The target is the putative mRNA interferase YoeB from Mucilaginibacter.

Target sequence: MEVIYRIIFYKEAQKDIEHWQKSGNKQAIKKISDIVEALQRNPYSKSPGDPEKLKYTDGYSRRIDRKNRITYEINDMAKEVIIFSMRGHYDDK

Starting nanobody, numbered sequentially along its chain: QVQLQESGGGLVQAGGSLRLSCAASGSTISDYVLGWYRQAPGKQRELVAHSLSDGRTNYADSVKGRFTISRDNAKNTVYLQMNSLKPEDTAVYYCNAFRIPPSFKQEDYWGQGTQVTVSS

Modelled complex:
């Protein structure tokens, strides 16, 4: 039985949502939606977005497109995923 | 905007039962993921149970078989039936209603909490 995680968009991620909505980039918006849905059902799933554990933090990333990733942390006890950003790069693998 | 108000907490002996209620106002709850969370002093808040909008439920391992979440969309209310209570269940219990609409403007509402104290 799948567990549902609450998704929390921190302030930078909220700004990134506005950016994507204004951009009209339907492919990126769809990819973000697919990733968010996957995180809600199982944040440890292997797809979509090629999940990677971040090297310098306790978080993870998933790829939106060639230039942009979603970064997030998982709180298993509270069943929450905190999304920090959805634009640009952070430290690579 | 949704307001949530918990009730039904109190002091109960180990092995006893309590039924928590969470009344929602301001909007209907039928499209929300509804949940009960708890937080004991000095501990991180943890999930107790979810009721999904499609009727599926999920429970923390520590409460499976003892607790039952249910919702009544007509009364705009979610419940937590707690049976076979243990001292480890002592905490403030919070009701939560959560939804991410297609606009990604998340809706995440919390009640003020109700204390449950289970004596040995």
């Amino acid at each position: 039985m799948e567990v549902i995680y609450r998704i929390i968009f921190y302030k930078e991620a909220q700004k990134d949502i506005e950016h994507w909505q204004k951009s009209g980039n339907k492919q990126a918006i769809k990819k973000i939606s697919d990733i968010v849905e996957a995180l809600q059902r199982n944040p440890y799933s292997k797809s979509p977005g090629d999940p990677e554990k971040l090297k310098y933090t306790d978080g993870y990333s998933r790829r939106i497109d060639r230039k942009n990733r979603i970064t997030y942390e998982i709180n298993d006890m509270a069943k929450e995923v905190i999304i920090f950003s959805m634009r640009g790069h952070y430290d690579d693998k | 905007q949704v307001q949530l108000q918990e009730s039904g907490g109190g002091l109960v002996q180990a092995g006893g039962s309590l039924r928590l209620s969470c009344a929602a106002s301001g909007s209907t709850i039928s499209d929300y993921v509804l949940g009960w969370y708890r937080q004991a002093p000095g501990k991180q808040r943890e999930l107790v149970a979810h009721s999904l909008s499609d009727g599926r439920t999920n429970y923390a391992d520590s409460v499976k078989g003892r607790f039952t979440i249910s919702r009544d969309n007509a009364k705009n209310t979610v419940y937590l039936q707690m049976n076979s209570l243990k001292p480890e269940d002592t905490a403030v219990y919070y009701c939560n209603a959560f939804r991410i609409p297609p606009s990604f403007k998340q809706e995440d509402y919390w009640g003020q909490g109700t204390q449950v104290t289970v004596s040995s």

All structures and outcomes here come from computed predictions, not from measurement.

Is binding to the target worse or better with F104L and D108A, both in the binder's CDR3 loop?

Prediction: Worse. The replacements trade an aromatic ring for a smaller, branched side chain and remove a negative charge. Neither design can be placed reliably on the target, so contacts cannot explain the decline. The starting design remains the running best.

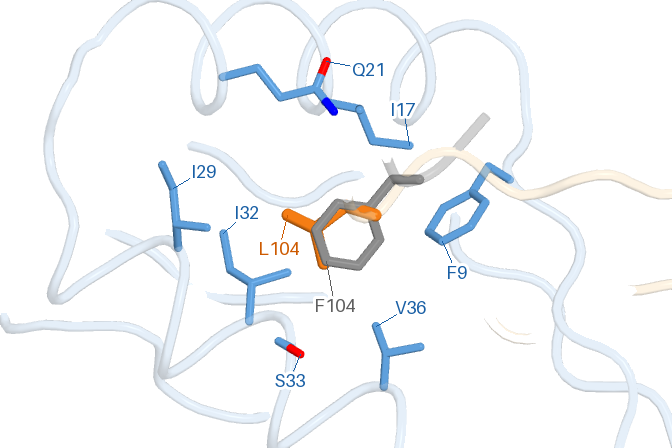
F104L is shown with target I17, I29 and I32, with the old side chain in grey, the new one in orange and target residues in blue. These views use one predicted model apiece and draw its polar contacts as dashes; a bond that most other predictions lack is treated as absent in the text.

What does the CDR3 replacement D108W do to the interaction with the target?

Prediction: It loosens the interaction. A small acidic side chain becomes a bulky aromatic one, with no dependable binding arrangement before or after. The running best keeps D108.

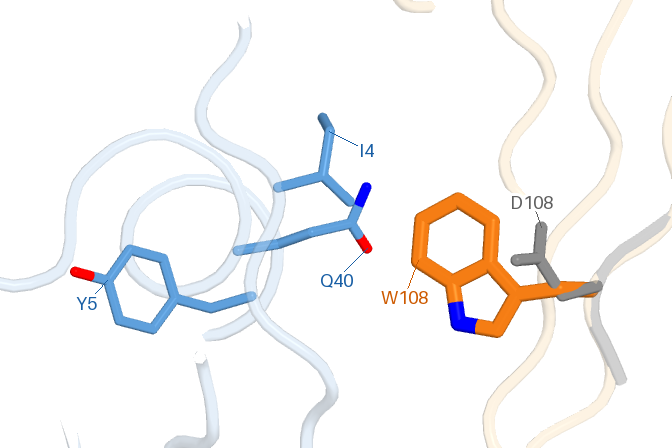
D108W is shown with target I4, Y5 and Q40, with the old binder laid onto the new pose.

Is the CDR3 pair N96E and F98E favourable or unfavourable for binding?

Prediction: Unfavourable. Two negative charges replace an amide and an aromatic ring. Burying charge is generally costly, but without a trustworthy pose that is only a possible reason. Both replacements are dropped.

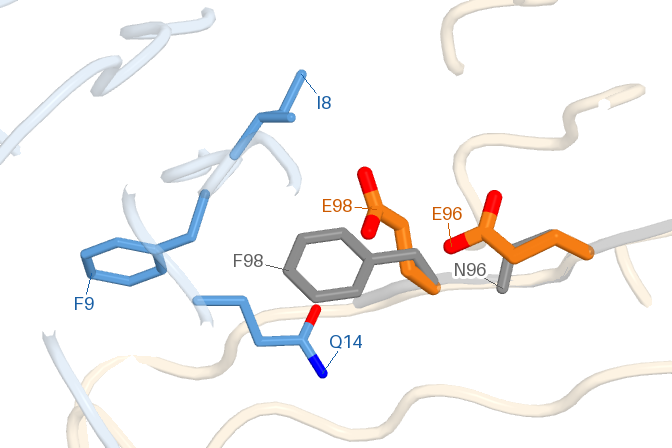
N96E and F98E appear with target I8, F9 and Q14, with the old binder superimposed on the new pose.

Is binding worse or better with F104I and Q106M in CDR3?

Prediction: Worse. Position 104 again loses its ring, while 106 exchanges a polar amide for a flexible hydrophobic chain. The binder's placement stays uncertain, and neither replacement can be singled out. The running best stands.

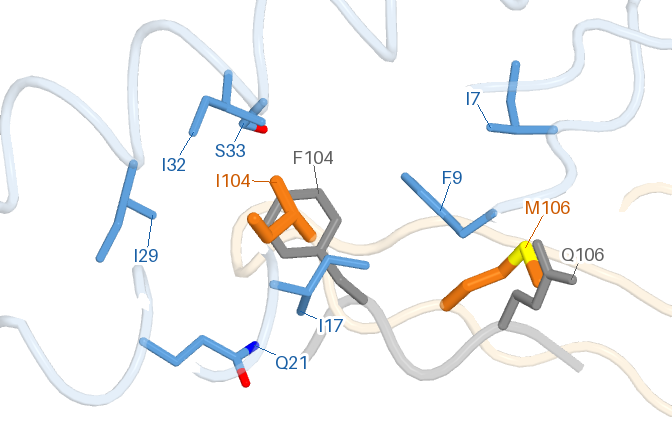
F104I and Q106M appear with target I7, F9, I17 and I32.

What do V33Y in CDR1 and H50L in CDR2 do to the interaction?

Prediction: They loosen it. One loop gains a large phenol ring and the other loses a polar imidazole. No reliable contacts emerge to account for the result, and the pair is set aside.

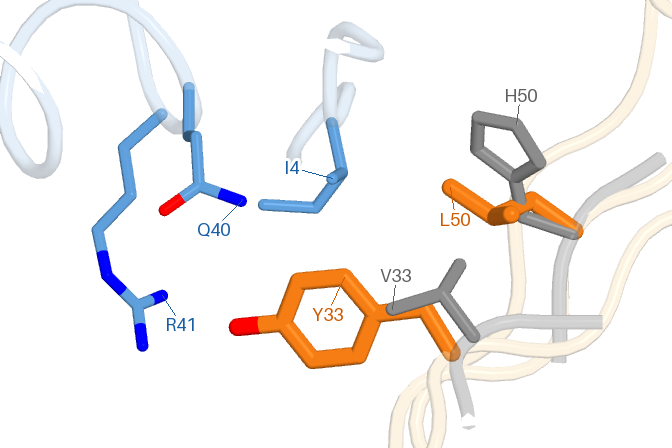
V33Y and H50L are drawn with target I4, Q40 and R41.

Are T57V in CDR2 and D108E in CDR3 favourable or unfavourable for binding?

Prediction: Unfavourable. Both changes are modest: valine puts a methyl where threonine has a hydroxyl, and glutamate extends the acid by one carbon. The complex remains too uncertain to supply a reason, and neither is kept.

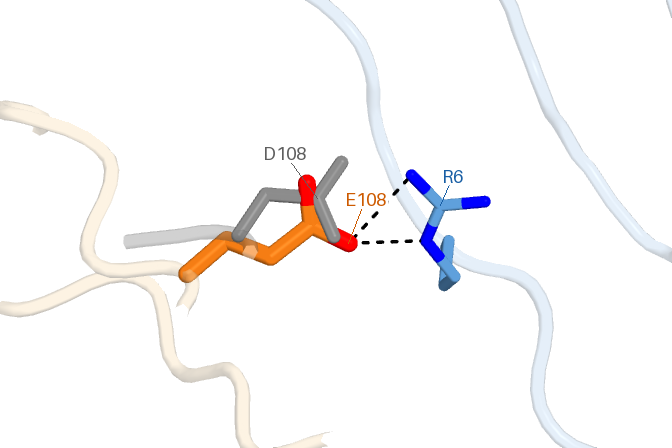
D108E is drawn with target R6.

Is binding worse or better with the CDR2 replacements H50F and N58F?

Prediction: Neither; essentially unchanged. The running best has no settled pose, whereas this variant rests F50 against target I4 and R6, and F58 against target V3. Such rings plausibly suit nonpolar surfaces, yet the contacts bring no clear advantage. The starting design stays in place.

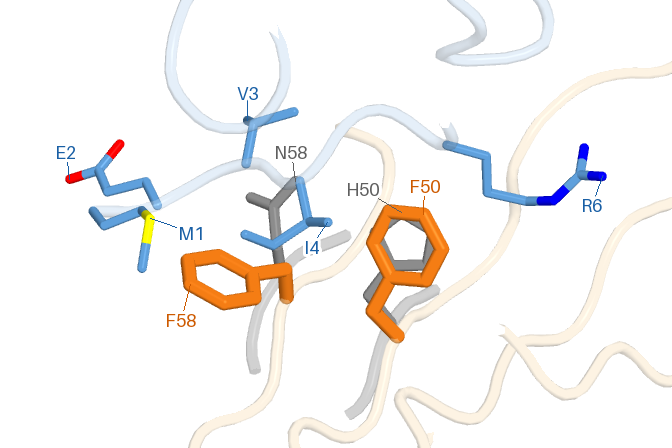
H50F and N58F are shown with target V3, I4 and R6.

What do S103Q and D108W, both in CDR3, do to the interaction?

Prediction: They loosen it. Serine grows into a longer amide, and no credible pose results. D108W is already unfavourable alone, so it may be responsible here too. The running best is unchanged.

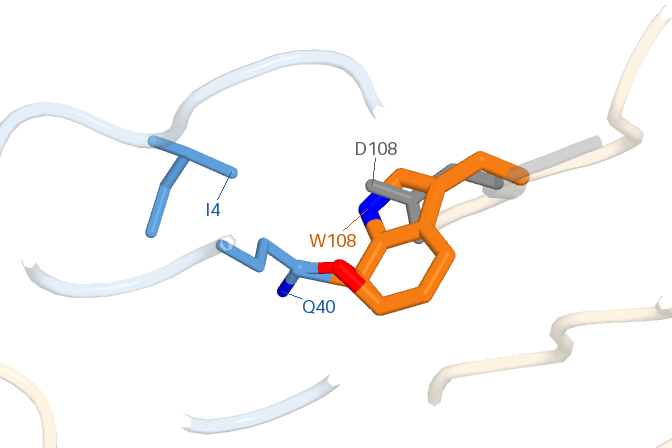
D108W appears with target I4 and Q40, with the old binder laid onto the new pose.

Is Q106V in CDR3 favourable or unfavourable for binding?

Prediction: Favourable. The previously unsettled binder now takes a defined position, with V106 against target F9. A compact hydrophobic side chain probably suits that ring better than a polar amide does. The methionine tried here earlier is also hydrophobic, but it comes paired with F104I and offers no clean comparison. Q106V is carried forward into the running best.

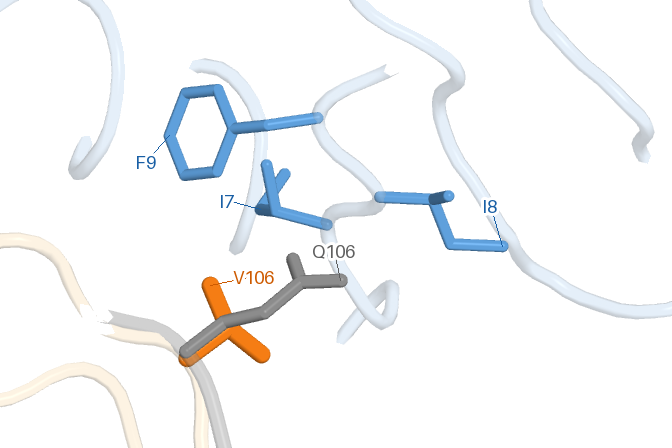
Q106V is shown with target I7, I8 and F9.

Is binding worse or better with R56F in CDR2 and F104Y in CDR3?

Prediction: Worse. In the running best, R56 only grazes target M1, while F104 nestles among the target's helical residues I17, I32, S33 and V36. The variant loses its defined pose. A tyrosine hydroxyl may be poorly accommodated in that largely nonpolar site, although R56F could also contribute. Both are dropped.

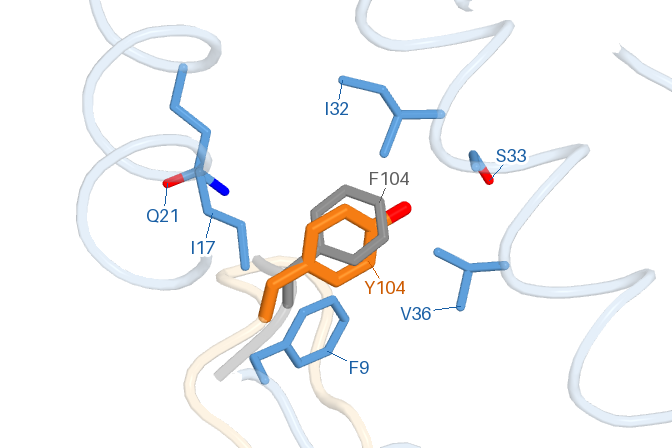
F104Y is drawn with target I17, I32, S33 and V36.

What does I100Y in CDR3 do to the interaction?

Prediction: It loosens the interaction greatly. The binder's I100 lies against target I7 and Q40, and with tyrosine there the complex can no longer be modelled reliably. The larger ring may fit poorly among its present neighbours, though no contacts show how. The running best keeps I100.

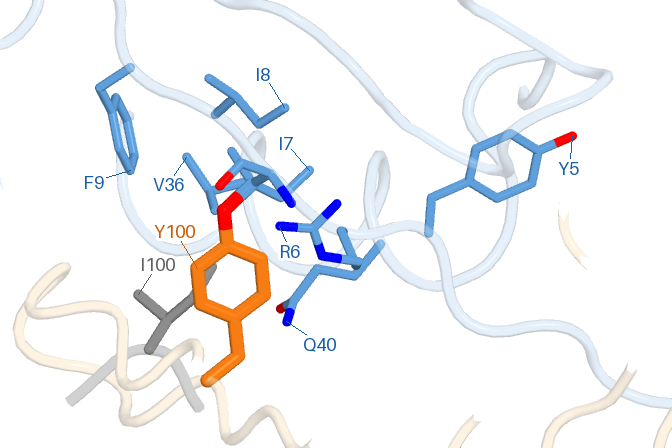
I100Y is shown with target I7, F9, V36 and Q40.

Is S103P in CDR3 favourable or unfavourable for binding?

Prediction: Neither; it looks neutral. The backbone of S103 forms a hydrogen bond to target Q21, whereas P103 leans on target I29. Elsewhere, binder V33 gains contact with target I4, and binder F104 with target I29. The added packing may roughly offset the lost hydrogen bond. This step leaves the running best as it is.

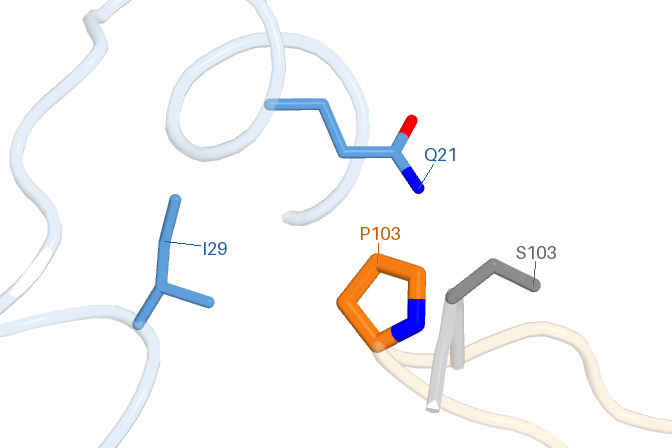
S103P appears with target Q21 and I29, with the old binder superimposed on the new pose.

Is binding worse or better with F98Y and I100Y together in CDR3?

Prediction: Better. Where F98 simply rests against target R6 and I7, Y98 meets target I4, R6 and Q40 and forms hydrogen bonds to Q40 and the I7 backbone. At binder position 100, contact shifts from target I7 and Q40 to F9, V36 and Q40.

The effects spread. The binder's framework residue Y37 gains a hydrogen bond to target R6, binder D108 settles against that same arginine, and binder F104 reaches target I29. Binder H50, however, loses its hydrogen bond to the backbone of target I4.

Since I100Y alone is strongly unfavourable in the same background, F98Y makes the difference when Y100 is present. Its hydroxyl may anchor the loop so that the second ring fits, although F98Y is not tested alone. Both tyrosines join the running best.

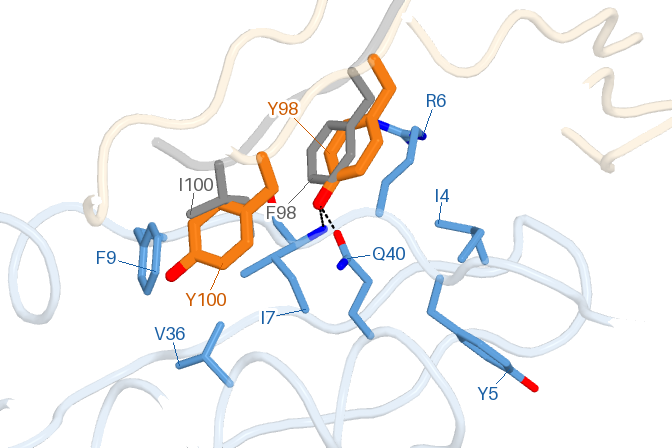
F98Y and I100Y are shown with target R6, I7, F9, V36 and Q40.

What do L52V in CDR2 and S103P in CDR3 do to the interaction?

Prediction: They tighten it. L52 sits against target I4, which the shorter V52 only brushes. S103 has no consistent partner in this background, while P103 meets target I29. Binder H50 regains its hydrogen bond to the target I4 backbone, binder Y100 adds contact with target E37, and binder F104 exchanges target S33 for W20.

Proline may stiffen the loop at less cost now that serine has no hydrogen bond to the target to give up. Its earlier neutral result comes from a different background, so neither replacement can take sole credit. Both enter the running best.

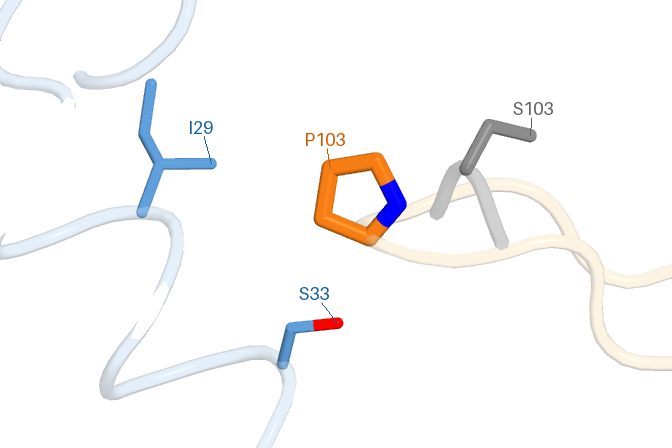
S103P is drawn with target I29 and S33.

Are Y98R and F104Y in CDR3 favourable or unfavourable for binding?

Prediction: Strongly unfavourable. In the running best, Y98 forms hydrogen bonds to target Q40 and the I7 backbone, and F104 is surrounded by target I17, W20, Q21, I29, I32 and M86. The variant has no dependable placement. Arginine may be unable to reproduce the tyrosine's geometry, and a hydroxyl at 104 may disturb a mostly hydrophobic pocket. The effects cannot be separated, and neither replacement is kept.

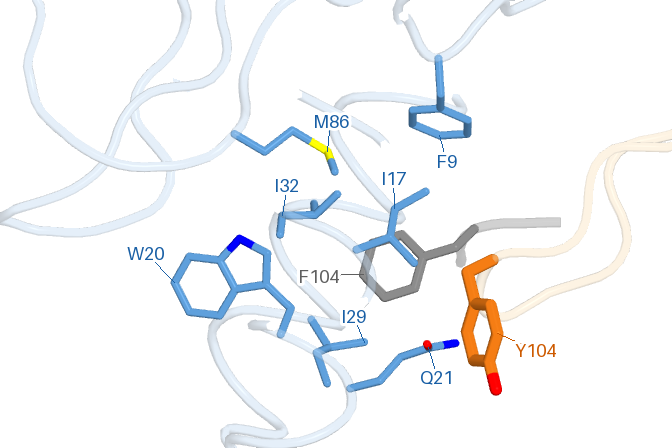
F104Y appears with target I17, W20, I29, I32 and M86, with the variant laid onto the earlier design's pose.

Is binding worse or better with Y98I and P102R in CDR3?

Prediction: Much worse. Isoleucine lacks both the ring and the hydroxyl with which Y98 engages target R6, I7 and Q40. P102 only skims target S33 and E37, but its rigidity may help shape the loop. With both replaced, the pose becomes uncertain, and the running best stands.

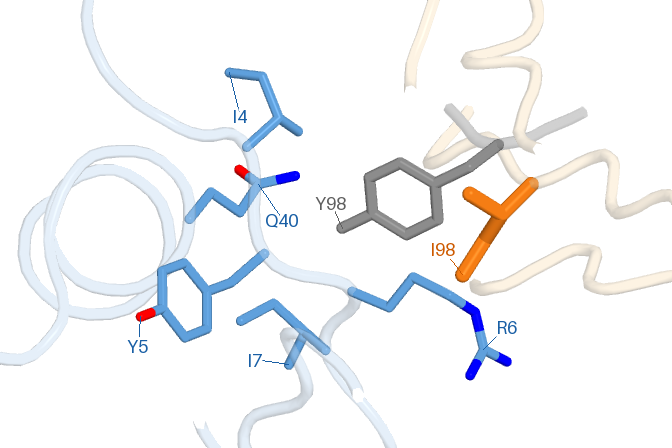
Y98I is shown with target R6, I7 and Q40.

What do Y98L and P102T, at the same CDR3 positions, do to the interaction?

Prediction: They loosen it greatly. Leucine cannot supply Y98's side-chain hydrogen bonds either, threonine removes the proline's constraint, and again no reliable complex emerges. Hydrophobic bulk at 98 appears insufficient, although the loss of P102 clouds both this step and the previous one. The pair is discarded.

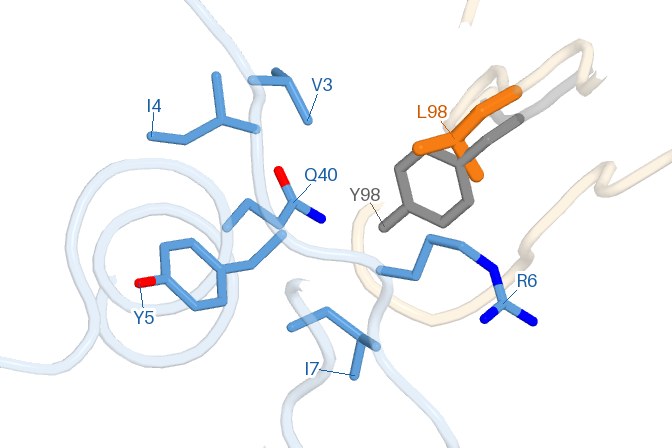
Y98L is drawn with target I4, R6, I7 and Q40.

Are Y100F and F104R in CDR3 favourable or unfavourable for binding?

Prediction: Strongly unfavourable. F100 retains contact with target F9, V36 and Q40 and trades E37 for I7. R104, by contrast, holds none of F104's pocket contacts and finds no lasting partner. Binder P102 gains contact with target S33, but binder Y37 loses its hydrogen bond to target R6, Y98 its packing against target Q40, and P103 its contact with target I29. Putting a charge in place of the pocket's hydrophobic ring is the likelier cause, though it is not isolated. Neither replacement is carried forward.

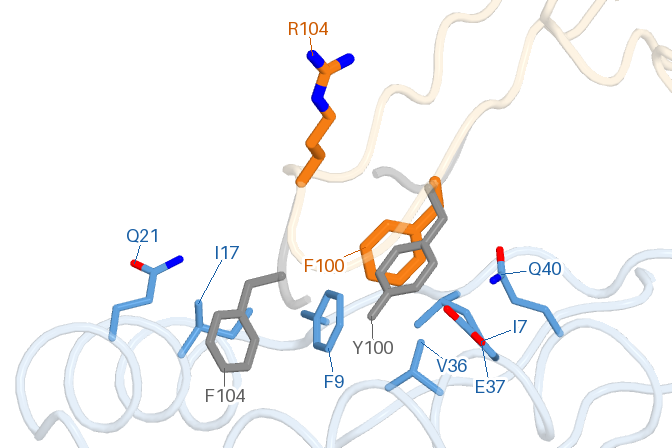
Y100F and F104R appear with target F9, I17, Q21, V36 and Q40.

The overall best design carries L52V, F98Y, I100Y, S103P and Q106V. It has a confidently modelled interface and is predicted to bind far better than the starting nanobody.

Final sequence: QVQLQESGGGLVQAGGSLRLSCAASGSTISDYVLGWYRQAPGKQRELVAHSVSDGRTNYADSVKGRFTISRDNAKNTVYLQMNSLKPEDTAVYYCNAYRYPPPFKVEDYWGQGTQVTVSS

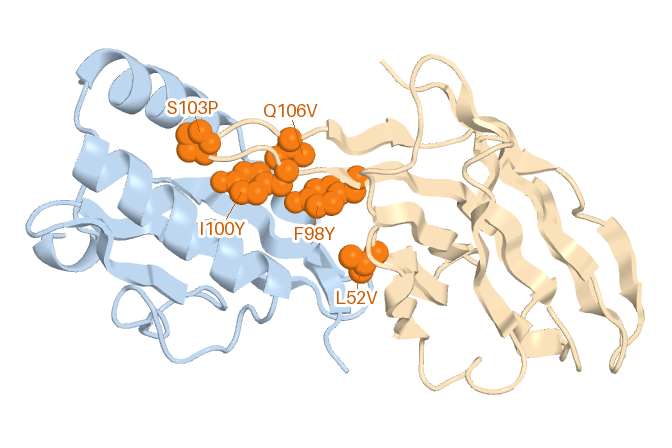
The whole final complex shows the target in pale blue and the binder in pale orange, with side chains that differ from the start as orange spheres.

Against this target, the predictions favour a CDR3 that combines hydrophobic packing with well-placed hydrogen bonds. Phenylalanine at binder position 104 suits the pocket formed by target I17, W20, Q21, I29, I32 and M86, with P103 alongside it on target I29. A compact hydrophobic valine at 106 covers the target's strand residues I7 and F9. Tyrosines at 98 and 100 are favoured as a pair, the first bonding to target Q40 and the I7 backbone, the second spreading over target F9, V36, E37 and Q40.

Unchanged binder residues complete the modelled interface. The acidic D108 forms a salt bridge with target R6, which also takes a hydrogen bond from Y37 and lies against W110. In CDR2, the polar H50 and N58 bond to the target backbone at I4 and E2, although a pair of phenylalanines there is tolerated in the starting design. In the framework, R45 pairs with target E80, and L47 makes a backbone hydrogen bond with target M77.

The predictions argue against Y100 without Y98. They also disfavour every variant that replaces F104, D108 or P102, or removes the aromatic ring at 98, though most of that evidence comes from paired replacements. The favoured binder keeps a plain aromatic ring in the pocket, paired tyrosines at target Q40, a small hydrophobic side chain on target F9 and an aspartate beside target R6.